# Side-chain changes at the interface between a minibinder and a blue copper domain protein

The target was a blue (type 1) copper domain-containing protein from Hyphomicrobiales, with the sequence: MRPYVLAACLTVMPLTAAYADAVEVVATPASASGEITEIAIKDMAYGPANVKVKRGTIVRWKNDDEVAHNVQLRGGPAKGWDKAQGPMLNKDESYALKFNEAGSYKYICTPHSIAMKGEVIVE

The starting design was a helical minibinder of 87 residues: DYKKELERMRDTLLEMFEILVEKYREARENGGDKERAKRLVEMYEKVNKLAQQVEKELNKKEKDGKIVKRLRKQFEKDKKEHEKVVQ

Predicted structure:
Amino acid sequence: MRPYVLAACLTVMPLTAAYADAVEVVATPASASGEITEIAIKDMAYGPANVKVKRGTIVRWKNDDEVAHNVQLRGGPAKGWDKAQGPMLNKDESYALKFNEAGSYKYICTPHSIAMKGEVIVE
Amino acid sequence: DYKKELERMRDTLLEMFEILVEKYREARENGGDKERAKRLVEMYEKVNKLAQQVEKELNKKEKDGKIVKRLRKQFEKDKKEHEKVVQ
Repeated sequence: MRPYVLAACLTVMPLTAAYADAVEVVATPASASGEITEIAIKDMAYGPANVKVKRGTIVRWKNDDEVAHNVQLRGGPAKGWDKAQGPMLNKDESYALKFNEAGSYKYICTPHSIAMKGEVIVE
Repeated sequence: DYKKELERMRDTLLEMFEILVEKYREARENGGDKERAKRLVEMYEKVNKLAQQVEKELNKKEKDGKIVKRLRKQFEKDKKEHEKVVQ
């Protein structure tokens, strides 16, 4: 006499794992919030050139130089990433990346590659 | 041998970079001599292009003598121009 409630269909819905990119471009670098590591670009150099950060850290570069510079990732988990080469930054412009995957991310300034090198180590 | 010659070119180009950066900083500090700063950056970018070509050839298993001779000629030209620009 007791109708059982139909068993809730336990369809195993595929959890589409949202792929978190190893690195994300931050759309509004100047107004970014959270854990931020700052790197100045001045005198044909990154300062600091080498940083160690936790996963999820935003690294923000600001160009204080009169010459335009950029950030181009050259390895690590970003190998083959189609956004690895960032835009040229004029003086006072900023660029920011959020690093989601642990690893070593070496980078250069594209037109100044021999003298302008850096590394973000993500733990 | 070609490897040692390329290594000497690379080492000299690195020294040239150090001088260019120093002179660039000085040009900015002295009231922003924009014309000198522009010439220094142009020289820097020429030197950087040559350094990339030298490094590429250094990374090959076998050095191409035609390329090394071309790089040597460009190196001597850029070195002379660098000396004039950094005065």

All structures and binding outcomes described here rest on computation rather than experiment.

The site lay mostly on target loops. One side combined the acidic D43 and D65 with the nonpolar M44 and V67, and the other was formed by the loop from P111 to M116. On binder helix 1, Y24 and R28 met the acidic side, while F17 rested against target I114. On binder helix 2, Y44, E45 and N48 gathered around target H112, and A51 and Q52 reached target I114 and S113, respectively.

A script chose the mutations, all of which were in the binder. Each variant was built from and compared with the baseline, the best design up to that point.

## 1. Q52->L/V85->L

Binder Q52, on helix 2, formed a hydrogen bond with target S113, whereas V85, on helix 3, had no persistent contact with the target. The double mutant ranked higher and became the baseline.

L52 only grazed target S113 and I114, and L85 stayed clear of the interface, so the contacts did not explain the gain. Leucine favors helices, particularly in comparison with valine, and may have steadied the binder, but neither mutation could be credited alone.

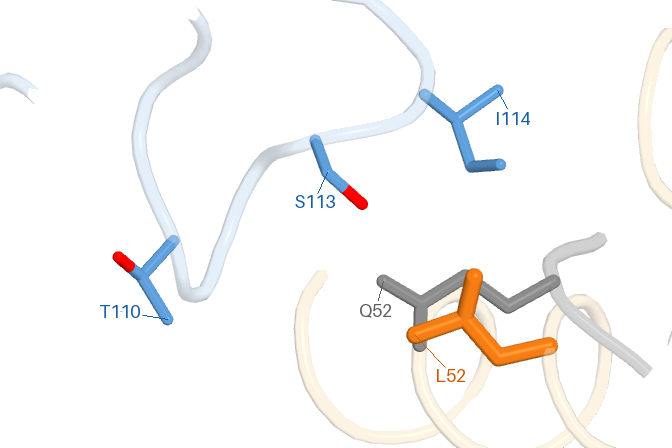
Q52->L is shown with the old side chain in gray, the new one in orange, and target T110, S113 and I114 in blue. Only one of the repeated predictions is pictured each time, with dashes for its possible hydrogen bonds; the text counts only contacts that most of the models share.

## 2. R25->E

In the new baseline, R25 on binder helix 1 lay against target D43 and formed a hydrogen bond with its backbone. With glutamate in its place, the variant was far inferior by the score and was discarded.

The binder could no longer be placed reliably on the target. A likely cause was the charge reversal, since glutamate would bring a carboxylate close to target D43 and could not donate the hydrogen bond that arginine had supplied.

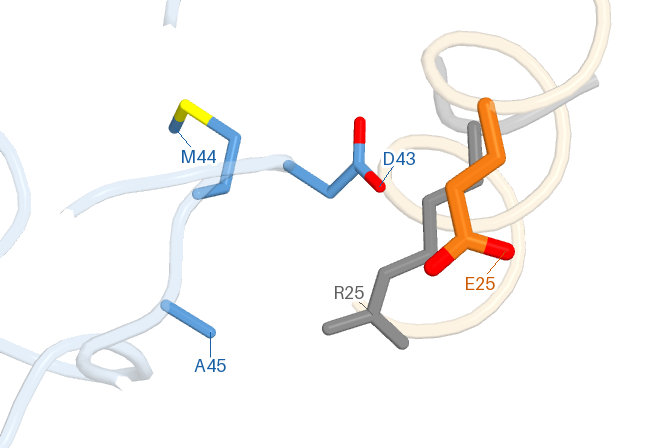
R25->E is shown beside target D43, M44 and A45.

## 3. L52->N

Binder L52, in marginal contact with target S113 and I114, was changed to asparagine, a polar residue of similar reach. The mutation was predicted to be neutral, and leucine was retained.

N52 brushed the same target residues just as lightly. In this baseline, a side chain so loosely engaged apparently did not need to be hydrophobic.

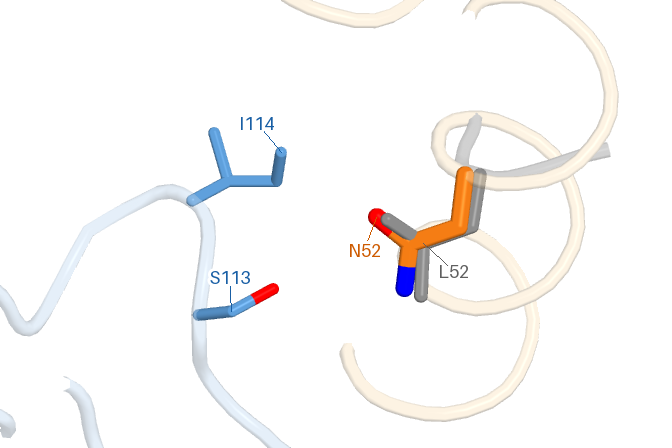
L52->N is shown near target S113 and I114.

## 4. F17->Y

This mutation added a hydroxyl group to the ring of binder F17, which rested on target I114. The modelled interface deteriorated, and the baseline kept phenylalanine.

Y17 contacted both I114 and A115 of the target, but binder A51 lost its packing against I114. The hydroxyl may have been awkward to accommodate among these nonpolar groups, shifting the way the target loop sat between the binder helices.

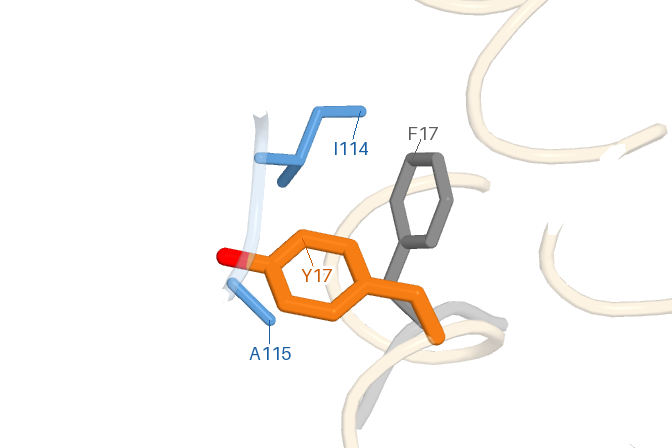
F17->Y is shown with target I114 and A115.

## 5. Y24->I

Binder Y24, on helix 1, lay against target M44, D65 and V67 and formed a hydrogen bond with D65. Its replacement by isoleucine ranked far higher, and this variant became the baseline.

I24 contacted target D43 instead, and the interface rearranged around it. Binder R25 lost its hydrogen bond and packing with target D43, and binder V41 left target V67. Across the site, binder F17 gained contact with target A115, while binder L52 and E55 settled against target I114. Removing the bulky ring probably let the binder sit closer to the I114 loop, which appeared to outweigh the contacts given up.

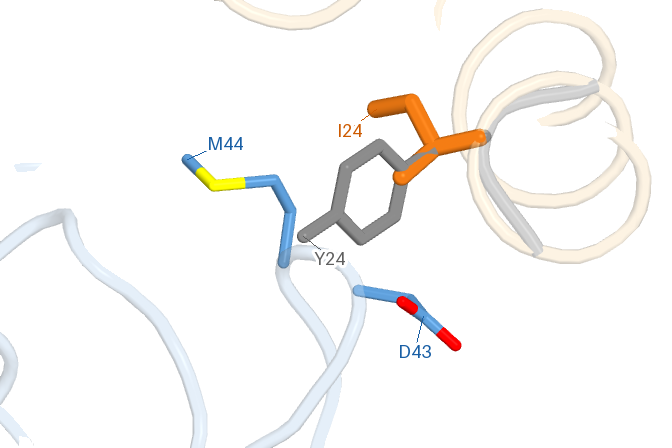
Y24->I is shown with target D43 and M44, with the old binder superposed on the new pose.

## 6. H82->F

Binder H82, on helix 3, made no lasting contact with the target and was exchanged for phenylalanine. The ranking was essentially unchanged, so the baseline stood.

F82 did not engage the target either, which probably explained why the polarity of the ring mattered little.

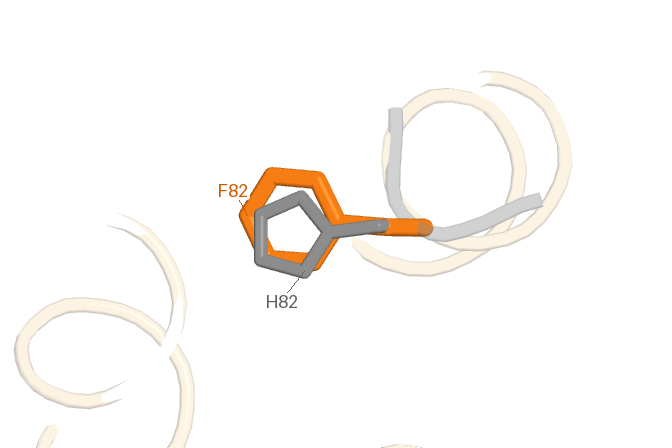
H82->F is shown, with no target residue near enough to be drawn.

## 7. Y44->F/L52->Q

On binder helix 2, Y44 lay against target M44 and H112, and L52 against target I114. This variant removed the tyrosine hydroxyl and restored the original glutamine. The pair was predicted to be deleterious and was not adopted.

F44 kept the tyrosine's contacts and added target A115. Q52 gave up I114 for hydrogen bonds to target S113 and the P111 backbone. Such bonds compete with water and may not have repaid the lost packing, although this variant alone could not separate the two mutations.

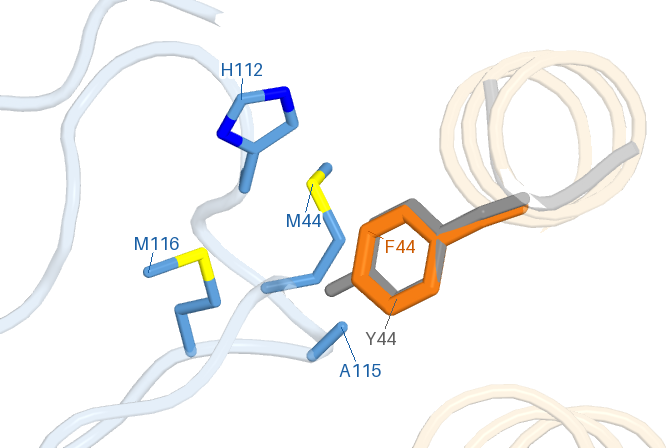
Y44->F is shown among target M44, H112, A115 and M116.

## 8. V21->Y/E55->V

Binder V21, on helix 1, just reached target D43, M44 and A45, while E55, on helix 2, leaned on target I114. With tyrosine and valine at these positions, the variant ranked far lower and was set aside.

The prediction yielded no dependable arrangement of the complex. Tyrosine may have been too large for the space opposite the target, or the short, β-branched valine may have lost the I114 contact and weakened the helix. Either or both could have been responsible.

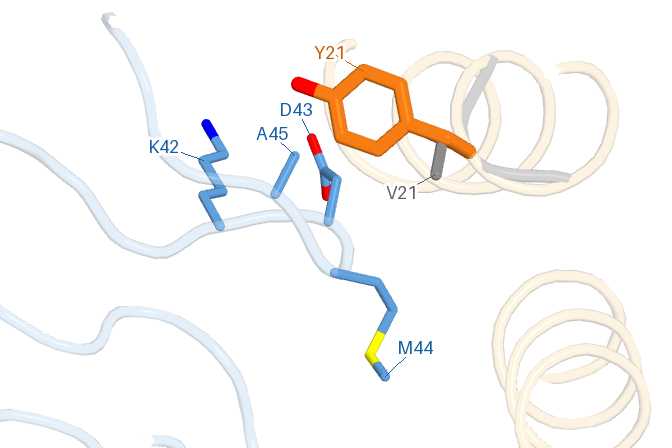
V21->Y is shown with target K42, D43, M44 and A45, with the variant superposed on the earlier design's pose.

## 9. D11->E

Binder D11, on helix 1 but outside the interface, was lengthened to glutamate. The variant was comparable to the baseline by the score and was not carried forward.

E11 preserved the charge and found no partner on the target, consistent with the lack of effect.

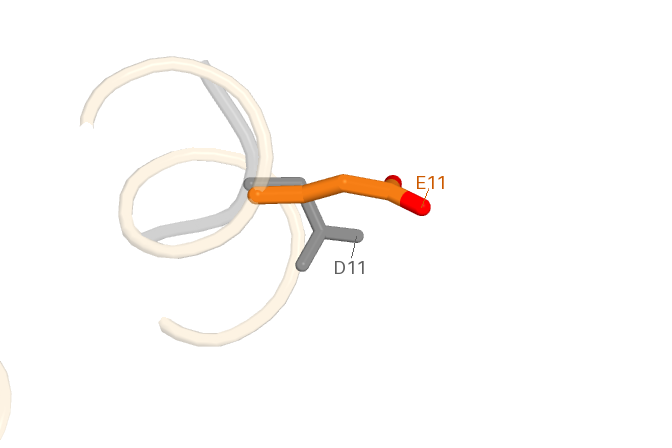
D11->E is shown without target residues, as none lay close enough.

## 10. Y2->N/Y44->F

The mutation of binder Y44, which contacted target M44 and H112, was here paired with one at Y2, a helix 1 residue with no regular target contact. Together they were predicted to be neutral, and both tyrosines remained in the baseline.

N2 stayed off the target, while F44 again touched target M44, H112 and A115. Unless the two effects cancelled, the hydroxyl at position 44 was dispensable. This pointed to L52->Q as the more likely source of the loss in variant 7.

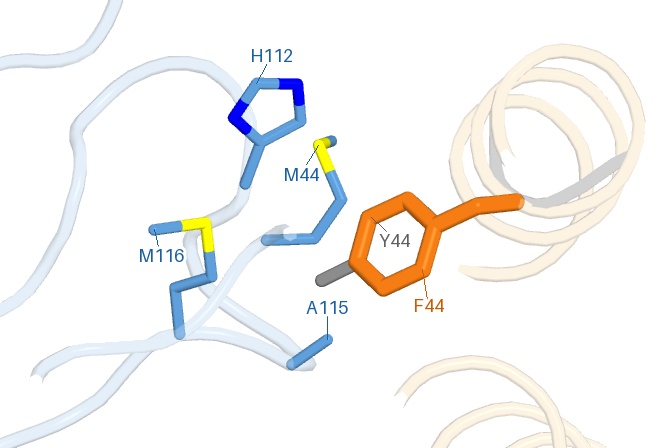
The Y44->F mutation of this variant is shown with target M44, H112, A115 and M116.

## 11. R36->L/R72->K

Neither R36, on binder helix 2, nor R72, on helix 3, had a consistent partner on the target. When they became leucine and lysine, the modelled interface fared about as before, and the baseline was kept.

Both new side chains remained outside the interface. Removing a positive charge away from the site seemed to matter little.

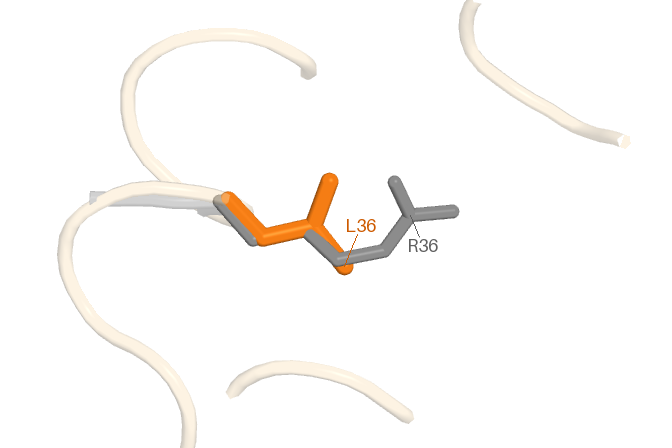
R36->L is shown, with the target too distant to appear.

## 12. K3->E

This mutation reversed the charge of binder K3, which sat at the start of helix 1 without engaging the target. The variant ranked about level with the baseline and did not replace it.

E3 likewise made no sustained contact. The contrast with R25->E suggested that the earlier penalty arose from the local surroundings of that residue, rather than from the binder's net charge.

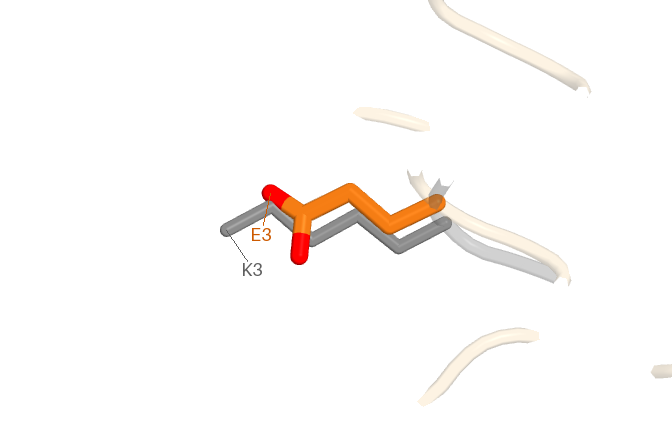
K3->E is shown, with no target residue within drawing range.

## 13. F17->I/R25->K

Binder F17 now covered target I114 and A115, whereas R25 only skimmed target D43. The mutations kept the first position hydrophobic and the second positive. The variant was inferior by the score and was dropped.

I17 held on to target I114 but not A115, and K25 lay against target D43. Isoleucine may have covered the loop less fully than the broad phenyl ring, but a cost from the lysine could not be excluded.

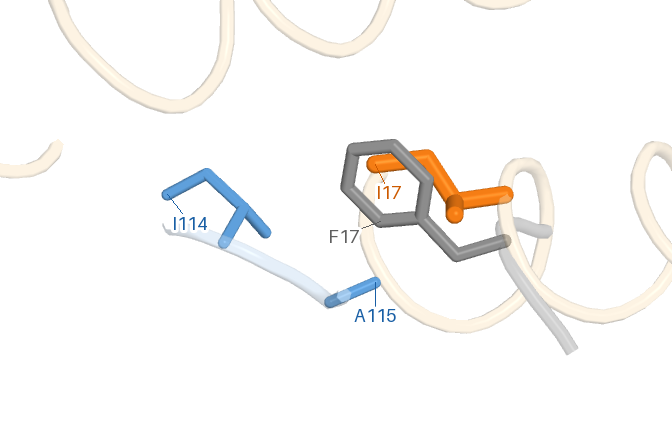
F17->I is shown next to target I114 and A115.

## 14. L14->R

Binder L14, about a helical turn from F17, made only glancing contact with target I114. Arginine at this position was predicted to be deleterious, so leucine stayed.

R14 had no stable contact with the target, and so small a change in contacts hardly explained the result. Leucine may have supported the binder's own nonpolar packing near F17, a role poorly suited to a charged residue.

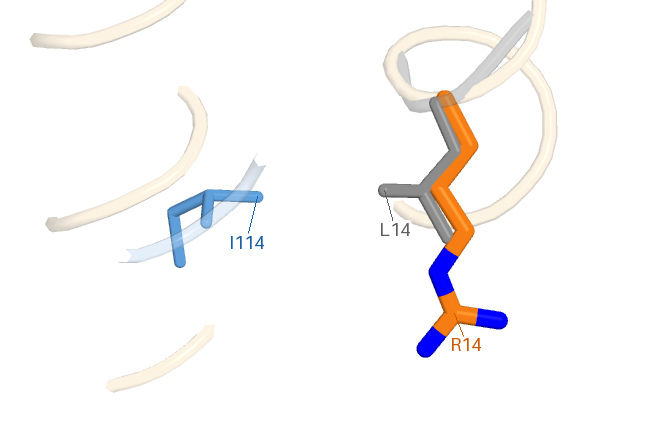
L14->R is shown with target I114.

## 15. L52->R

Binder L52, resting on target I114, was replaced by the longer, positively charged arginine. The variant ranked lower, leaving the baseline in place.

R52 still contacted I114 and added a hydrogen bond to the backbone of target P111. As with glutamine in variant 7, that bond came with a poorer outcome. The cost of ordering and desolvating a long polar side chain may have exceeded the return, which would also fit the earlier tolerance of the shorter asparagine.

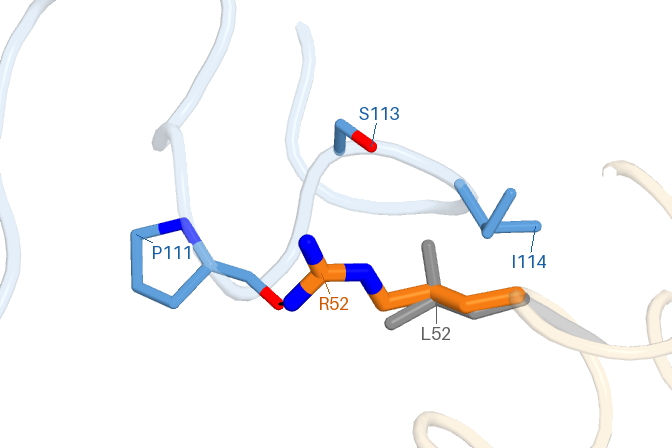
L52->R is shown alongside target P111, S113 and I114.

## 16. I24->W/L52->F

Binder I24 and L52 contacted target D43 and I114, respectively, on opposite sides of the site. Both were changed to larger aromatic residues. The modelled interface deteriorated sharply, and neither mutation was kept.

W24 lay against target D43 and M44, while F52 lost regular contact with the target. Renewed bulk at position 24 may have undone the closer approach to I114 inferred in variant 5, though phenylalanine could also have fitted poorly in its own right.

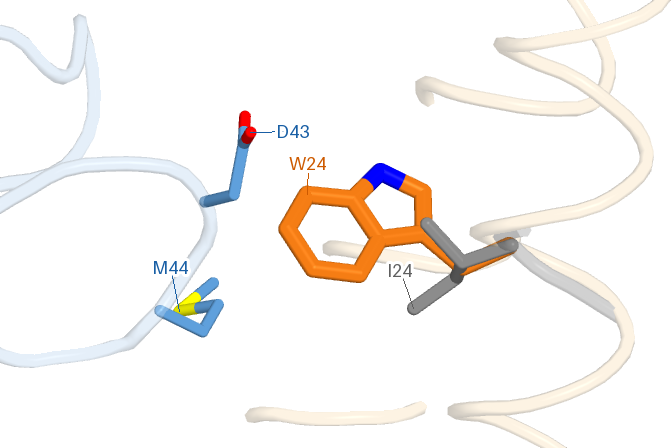
I24->W is shown with target D43 and M44, with the old binder overlaid on the new pose.

## 17. E45->Q/E55->Y

On binder helix 2, E45 formed a hydrogen bond with target H112, and E55 lay against target I114. The variant carrying glutamine and tyrosine in their place was far inferior by the score, and the baseline was retained.

No trustworthy binding geometry emerged, so new contacts could not be assigned. A neutral amide may have been a poorer partner for the histidine, or tyrosine may have crowded I114. Both variants that altered E55 fared badly, but each carried a second mutation.

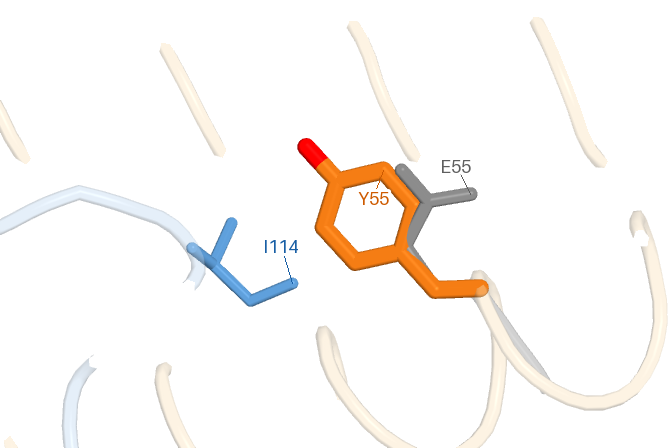
E55->Y is shown near target I114, with the variant overlaid on the earlier design's pose.

## The resulting design and the requirements of the site

The best design overall was variant 5, which carried Y24->I/Q52->L/V85->L: DYKKELERMRDTLLEMFEILVEKIREARENGGDKERAKRLVEMYEKVNKLALQVEKELNKKEKDGKIVKRLRKQFEKDKKEHEKLVQ

It ranked far higher than the starting design, and its interface was predicted with confidence.

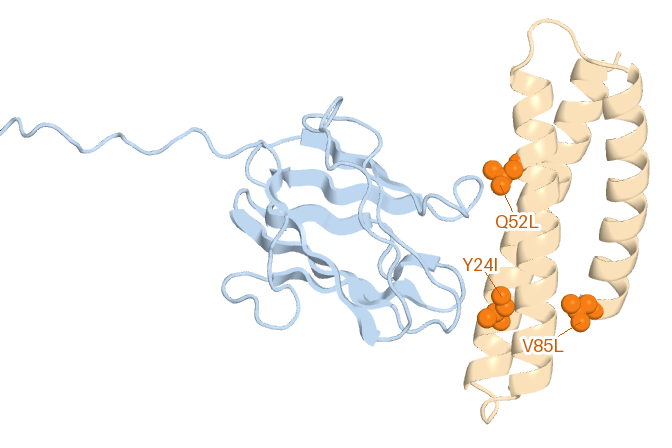
The whole final complex is shown with the target in pale blue, the binder in pale orange, and the side chains changed by Y24->I/Q52->L/V85->L as orange spheres.

The predictions favored a largely nonpolar surround for target I114, formed by binder F17, A51 and L52 together with E55, and with L14 nearby. Phenylalanine was the best residue tried at position 17. At position 52, leucine was preferred to longer polar side chains even when those added hydrogen bonds, although asparagine had matched it in an earlier baseline. Around target H112, the favored design placed an aromatic ring at binder position 44, apparently either tyrosine or phenylalanine. Binder E45 supplied a hydrogen bond to that histidine, and N48 another to the backbone of target P111.

On the acidic side, the predictions favored compact isoleucine over a large aromatic residue at binder position 24. Binder R28 formed salt bridges with target D43 and D65 despite lying near target K42, although, like N48 and A51, it was never varied. The changes to avoid were an acidic residue at binder position 25, arginine at 14 or 52, and tyrosine at 17. Paired mutations also argued, less conclusively, against added bulk at position 21 and against replacing E45 or E55.